# Side-chain swaps in a minibinder for an AMMECR1 domain

The target is an AMMECR1 domain-containing protein from Chloroflexota.

Target sequence: MTDSYTPNEQAILLHIARHTLEVVTSGGQRPTLDESQLPESLMQPRACFVTFTEGGMLRGCTGTLTARQPLAEEVSQTTVHTAFNDPRFDPVRSEEVPWIVIEISVLTPPQPLVVTCSDELLHTLRPGTDGVVLKVGGRRSTFLPQVWEHYPDPIDFLSALCRKANLPSDAWQLPEAEIDIYQSVMFEEPHRSPHP

Starting binder: GKTLEELKEERNKEIRKAFREFRKAIKEIEEMDPDDMEKIDKAMKKLFRSMYYFLMEYDFAEMEPEDVEELREIFKEARELLKKVERLKR

Here is the predicted structure of the unmutated complex.
């Protein structure tokens, strides 16, 4: 896959996230990256999500679908957002940091999926592989590829995606519905705590 | 079809149903035999997985403020439960 990353590249990105998290939760400024020392692949613009778990429980997750800056810089900035700006959770405290496991998902740019009918859409989507963006009349929602584990049937998946956008469950069938697809590569830090 | 207001009301009912299910699961785990760690771990993983998919399925920006506050409280309770379970493993 053109967006796969070597174990060394994955380790570099995870280290950037870990170091950023340690510094900013200790009251420091987000570290400046020495881009001259980074592989070229990590300097390409890519969108990402950065996810924290603590003891197997989600602790924070933020990201964007838009590739706006080099991936390494995006990982660093998104780590700060996940630590402090996920409104579903309190800001991360310094004493939590050793217990957090960091996961990074790097996204390919979403591309329009052009199909002639609903049946073609259902047969074209690849459960477990495709992240999907739905756009209908100014409303937008997305599911990352891992959501297929919860909704393995494409009709159920698209129905849930519509409901997330406050649309009728069958809105994906509307002529004005636009579907984009993307893929992600996900990797996480080695296990840091005993459970689960 | 259904109006936007009707869709939001249905969504809110499903959200609140999910909250009741999370609280029920937390209480059930708290009442489990502390010596049966395999059962406790299995139930905790199930709870965390359901909470994870809830966060993926609903846009918090579209939730009522009262429901956002209740979600935060439920996650705090689940985190406290996790801390209790980890202490039992020692």
């Amino acid at each position: 896959m053109t967006d796969s990353y070597t174990p060394n590249e994955q380790a570099i990105l995870l280290h950037i996230a870990r170091h950023t998290l340690e510094v900013v939760t200790s009251g420091g400024q987000r570290p400046t990256l020495d881009e001259s020392q980074l592989p070229e692949s990590l300097m390409q613009p890519r969108a990402c999500f950065v996810t924290f778990t603590e003891g197997g429980m989600l602790r924070g997750c933020t990201g964007t679908l838009t590739a706006r800056q080099p991936l390494a810089e995006e990982v660093s900035q998104t780590t700060v957002h996940t630590a402090f700006n996920d409104p579903r959770f309190d800001p991360v405290r310094s004493e939590e940091v050793p217990w957090i496991v960091i996961e990074i998902s790097v996204l390919t740019p979403p591309q329009p999926l052009v199909v002639t009918c609903s049946d073609e859409l259902l047969h074209t989507l690849r459960p477990g592989t495709d992240g999907v963006v739905l756009k209908v009349g100014g409303r937008r929602s997305t599911f990352l590829p891992q959501v297929w584990e919860h909704y393995p049937d494409p009709i159920d998946f698209l129905s849930a995606l519509c409901r997330k956008a406050n649309l009728p469950s069958d809105a994906w069938q509307l002529p004005e519905a636009e579907i984009d697809i993307y893929q992600s590569v996900m990797f996480e830090e080695p296990h840091r705590s005993p459970h689960p | 079809g259904k109006t936007l207001e009707e869709l939001k009301e249905e969504r809110n009912k499903e959200i609140r149903k999910a909250f009741r299910e999370f609280r029920k699961a937390i209480k059930e785990i708290e009442e489990m035999d502390p010596d049966d760690m395999e059962k406790i771990d299995k139930a905790m993983k199930k709870l965390f997985r359901s909470m994870y998919y809830f966060l993926m399925e609903y846009d918090f920006a579209e939730m009522e403020p009262e429901d956002v506050e209740e979600l935060r409280e439920i996650f705090k309770e689940a985190r406290e439960l996790l801390k209790k379970v980890e202490r039992l493993k020692r």

All structures here, and all gains, losses and ties, are computed rather than measured.

## 1. Arg79Asp

Arg79Asp is predicted to impair binding severely. On the binder's third helix, Arg79 forms a salt bridge with target Glu54 and rests against target Met57. Aspartate keeps the Met57 contact but loses the bridge, while binder Phe75 and Ala78 lose touch with Met57. A short acid near Glu54, together with looser packing, may explain the drop.

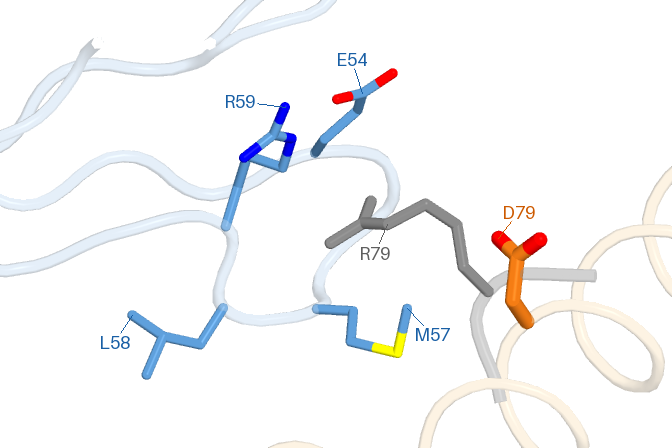
Arg79Asp, with the old side chain in gray, the new one in orange, and target Glu54, Met57, Leu58 and Arg59 in blue. Each close-up shows one of several predicted models, with close polar atoms joined by dashes; a bond that most other predictions lack is treated as absent in the text.

## 2. Lys83Tyr

With Lys83Tyr, predicted binding is much stronger. Lys83, a turn further along the third helix, has no lasting contact with the target. Tyrosine lies against target Glu54 and hydrogen-bonds to it, so the gain plausibly comes from offering both a broad ring and a polar tip. This becomes the best design so far.

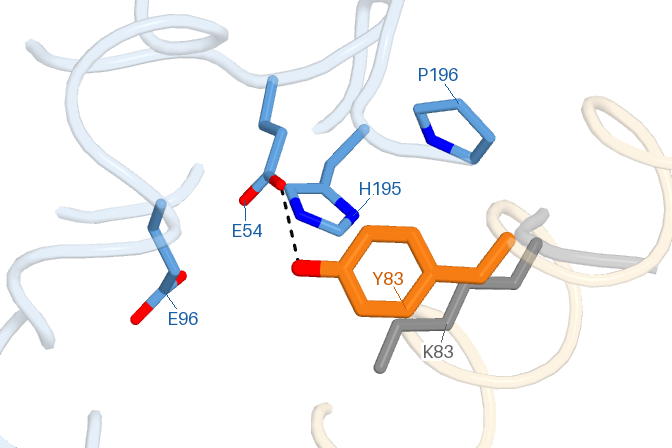
Lys83Tyr beside target Glu54, Glu96, His195 and Pro196.

## 3. Tyr58Asn

Tyr58Asn leaves predicted binding about where it was. In this binder loop, either side chain only grazes target Lys164, so there seems to be little to lose or gain. The swap is set aside.

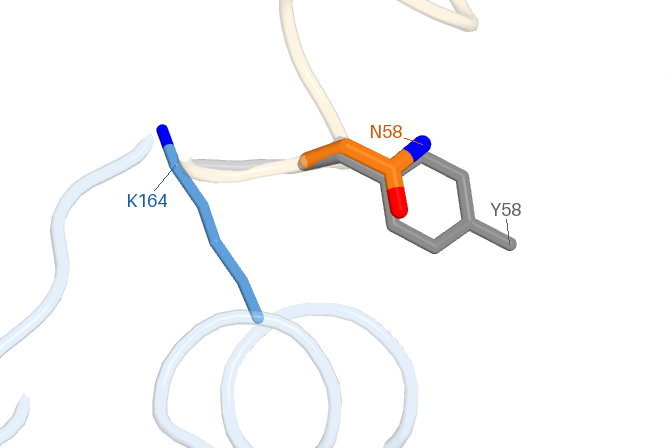
Tyr58Asn near target Lys164.

## 4. Tyr58Asn + Lys76Arg

Together, Tyr58Asn + Lys76Arg come out ahead in the prediction. Asn58 again only brushes target Lys164. On the third helix, Arg76 keeps lysine's salt bridge to target Asp90 and adds packing against it. Nearby, binder Arg72 loses its own Asp90 bridge and trades a hydrogen bond to target Phe89's backbone for packing against that residue.

Since Tyr58Asn alone is neutral, arginine's broad charged group is the likelier source of the gain. Both swaps are carried forward.

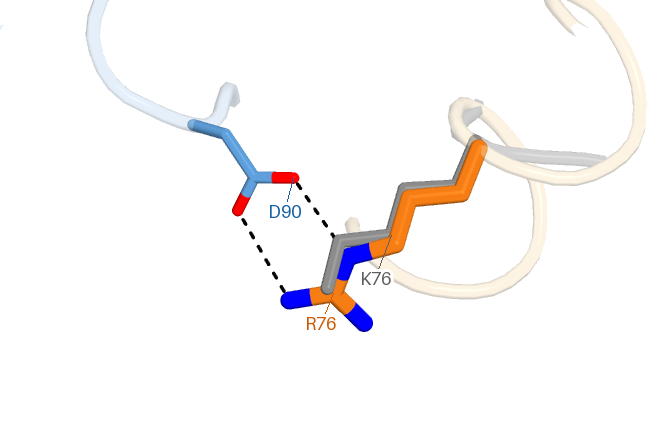
Lys76Arg with target Asp90.

## 5. Phe48Leu + Glu57Ser

Predicted binding is weaker with Phe48Leu + Glu57Ser, both on the second helix. Phe48 covers target Gly56 and Met57, whereas the smaller leucine reaches only Met57. Glu57 hydrogen-bonds to target His150 and Tyr151 and leans on the latter, while serine retains just the Tyr151 bond. Either swap could be responsible, and neither is kept.

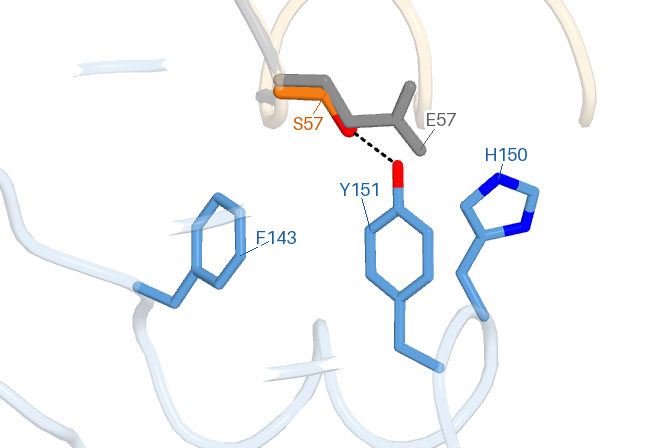
Glu57Ser among target Phe143, His150 and Tyr151.

## 6. Leu55Arg

Leu55Arg comes out roughly level with the best design so far. On the second helix, Leu55 nestles against target Leu58, Arg88 and Phe89. Arginine gives up Phe89 and reaches target Cys61, hydrogen-bonding to its backbone, but also brings positive charge close to Arg88. The new bond and the repulsion may offset each other, and the swap is not adopted.

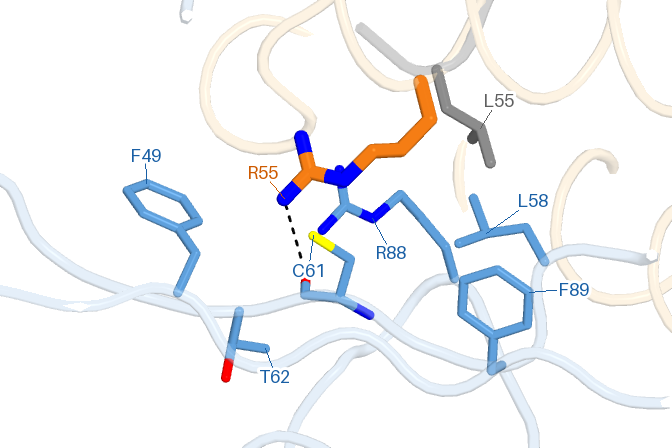
Leu55Arg with target Leu58, Cys61, Arg88 and Phe89.

## 7. Tyr83Ala

Tyr83Ala falls behind in the prediction. Alanine is too short to reproduce tyrosine's hydrogen bond and packing with target Glu54, and binder Leu82 loses contact with that residue too. Binder Arg79 regains its Glu54 salt bridge while losing one to target Asp90. The result supports a direct role for Tyr83, which stays.

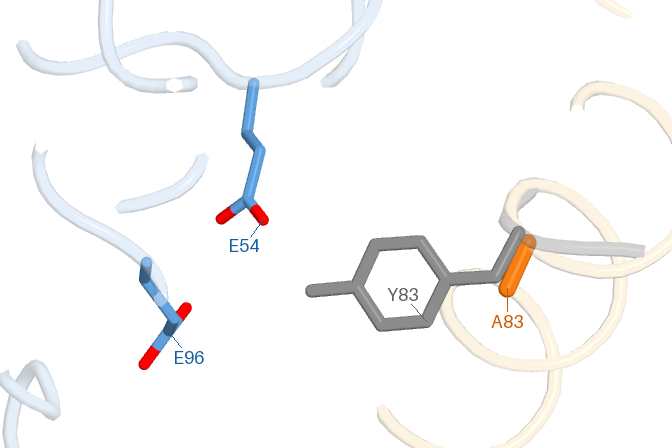
Tyr83Ala near target Glu54 and Glu96.

## 8. Leu4Gln

Leu4Gln makes little difference to predicted binding. On the first helix, leucine only skims target Arg139 and Asn166, while glutamine hydrogen-bonds to both. Such bonds may simply replace ones these polar groups would make with water. Leu4 remains.

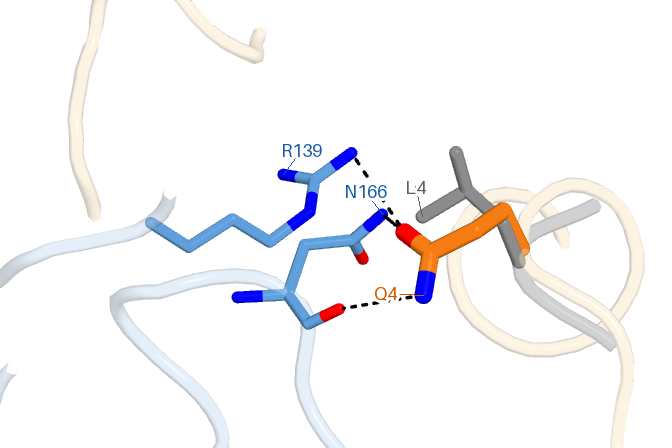
Leu4Gln beside target Arg139 and Asn166.

## 9. Leu55Val

Leu55Val is predicted to improve binding. Valine still sits against target Leu58 and Arg88, but loses the Phe89 contact and a backbone hydrogen bond to Arg88. Elsewhere, binder Val68 now meets target Pro87, and binder Glu62 loses a salt bridge to target Arg139. The smaller side chain may let neighboring surfaces settle together, though the contacts do not clearly explain the gain. Val55 joins the best design so far.

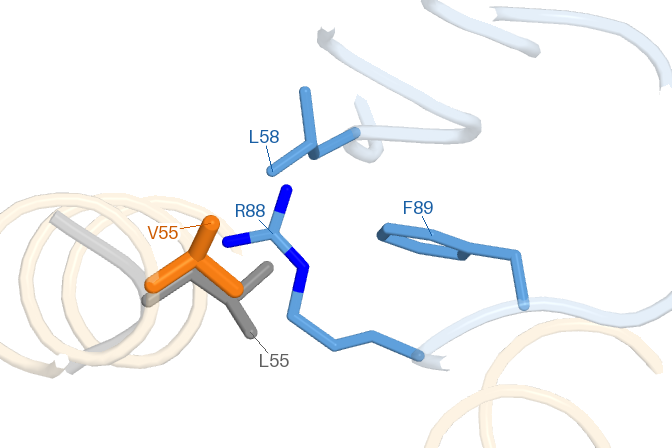
Leu55Val among target Leu58, Arg88 and Phe89.

## 10. Leu71Glu

The prediction is essentially unchanged by Leu71Glu. Both side chains lie against target Arg88 from the third helix. Despite its opposite charge, glutamate forms no salt bridge there, which may be why it adds nothing. Leucine is retained.

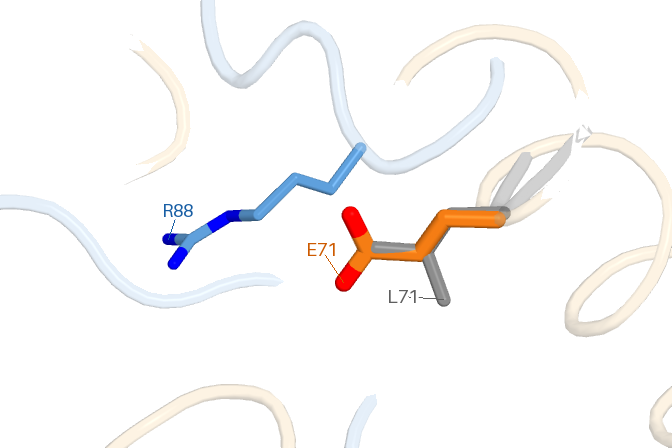
Leu71Glu next to target Arg88.

## 11. Arg79Glu

Arg79Glu ends in a near tie in the prediction. By now, Arg79 bridges to target Asp90 and Glu96 but sits near the positive target Arg59. Glutamate reverses the bargain, bridging to target Arg93 while approaching the negative Glu54 and Glu96. Both touch target Met57, and arginine stays.

Why is this acid tolerated when aspartate was so costly? Its extra length may help, but the binder has also changed, with Tyr83 now holding target Glu54.

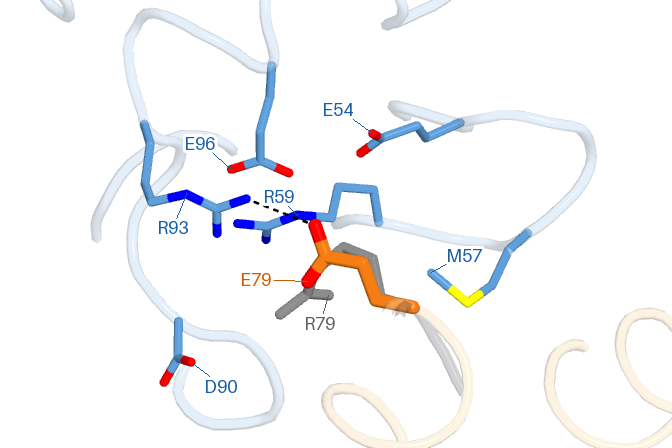
Arg79Glu with target Glu54, Met57, Arg59, Asp90, Arg93 and Glu96.

## 12. Arg11Trp

With Arg11Trp, predicted binding holds steady. This first-helix position exchanges a hydrogen bond to the backbone of target Arg163 for packing against target Asn166. The trade appears even, and the variant is not carried forward.

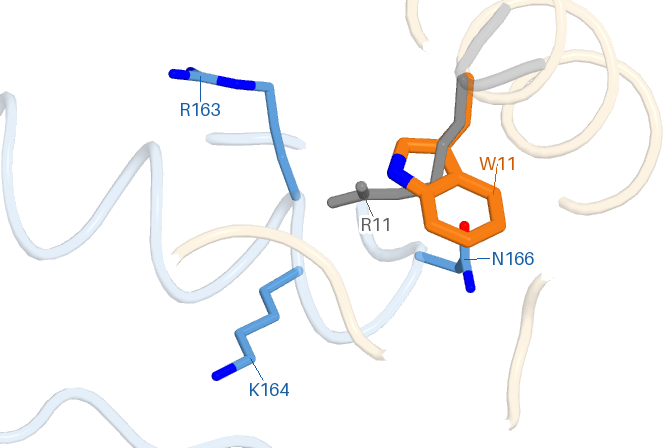
Arg11Trp near target Arg163, Lys164 and Asn166.

## 13. Glu57Met

Glu57Met is predicted to be about neutral. Methionine gives up the hydrogen bonds to target His150 and Tyr151, instead lying against both and against target Phe143. Binder Glu62 also recovers its bridge to target Arg139. A flexible, greasy chain suits aromatic neighbors, which may make up for the lost bonds. Glu57 stays.

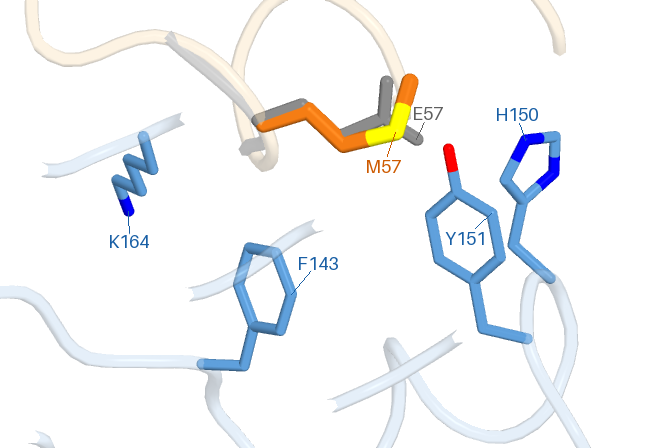
Glu57Met among target Phe143, His150, Tyr151 and Lys164.

## 14. Arg49Tyr

Arg49Tyr comes out neither ahead nor behind in the prediction. On the second helix, arginine hardly reaches target Glu149, whereas tyrosine hydrogen-bonds to target His150. Losses elsewhere may cancel this, as binder Leu82 and Glu86 part from target Glu54 and Pro194, respectively. The swap is dropped.

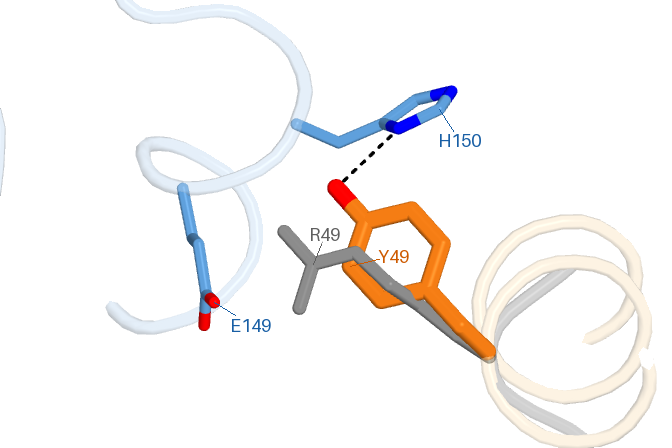
Arg49Tyr beside target Glu149 and His150.

## 15. Leu4Pro + Glu57Ala

Leu4Pro + Glu57Ala leave predicted binding much the same. Proline loses the contact that Leu4 now makes with target Arg139, and alanine loses the hydrogen bonds to target His150 and Tyr151. The contacts alone would suggest a penalty, so perhaps neither original side chain contributes much. The best design so far stands.

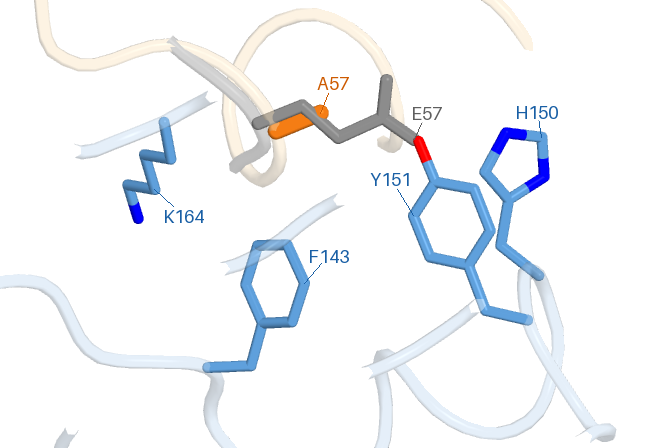
Glu57Ala with target Phe143, His150, Tyr151 and Lys164.

## 16. Tyr53Leu

Tyr53Leu has no clear effect on predicted binding. At this second-helix position, leucine preserves the packing against target His150 but cannot hydrogen-bond to target Glu149, suggesting that the bond is dispensable. Tyrosine is retained.

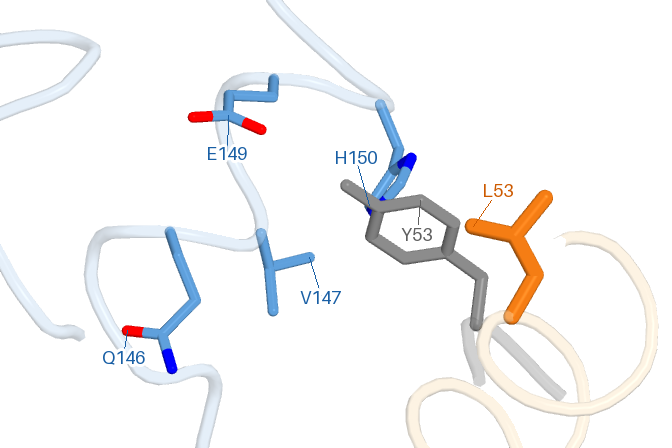
Tyr53Leu near target Gln146, Val147, Glu149 and His150.

## The resulting design

The best design overall is variant 9, carrying Leu55Val + Tyr58Asn + Lys76Arg + Lys83Tyr. Its predicted binding is much stronger than the starting binder's, and its interface is modelled with confidence.

Final binder: GKTLEELKEERNKEIRKAFREFRKAIKEIEEMDPDDMEKIDKAMKKLFRSMYYFVMENDFAEMEPEDVEELREIFREARELLYKVERLKR

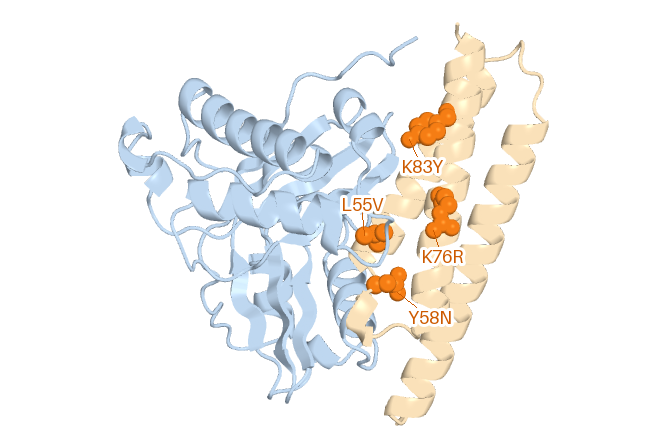
The final complex, with the target in pale blue, the binder in pale orange and the side chains that differ from the start as orange spheres.

## What this target wants from a binder

The predictions favor a third helix that engages the target's acidic residues, with tyrosine at binder position 83 against target Glu54 and, probably, arginine at 76 against target Asp90. Binder position 79 faces mixed charges and accepts either arginine or glutamate in the final design.

On the second helix, the predictions prefer compact valine at 55, against target Leu58 and Arg88, to leucine or arginine. Binder Phe48 looks worth keeping over target Gly56 and Met57: it is never changed alone, but the tolerance of position 57 makes Phe48Leu the likelier cause of that pair's loss. Binder Leu7, Tyr52, Met56, Phe60, Arg72 and Phe75 supply further modelled packing, though no variant tests them.

The predictions argue against aspartate at 79, lysine or alanine at 83, and shrinking 48 and 57 together. Binder positions 4, 11, 49, 53, 57, 58 and 71 each tolerate change, and an added hydrogen bond does not by itself mean stronger predicted binding.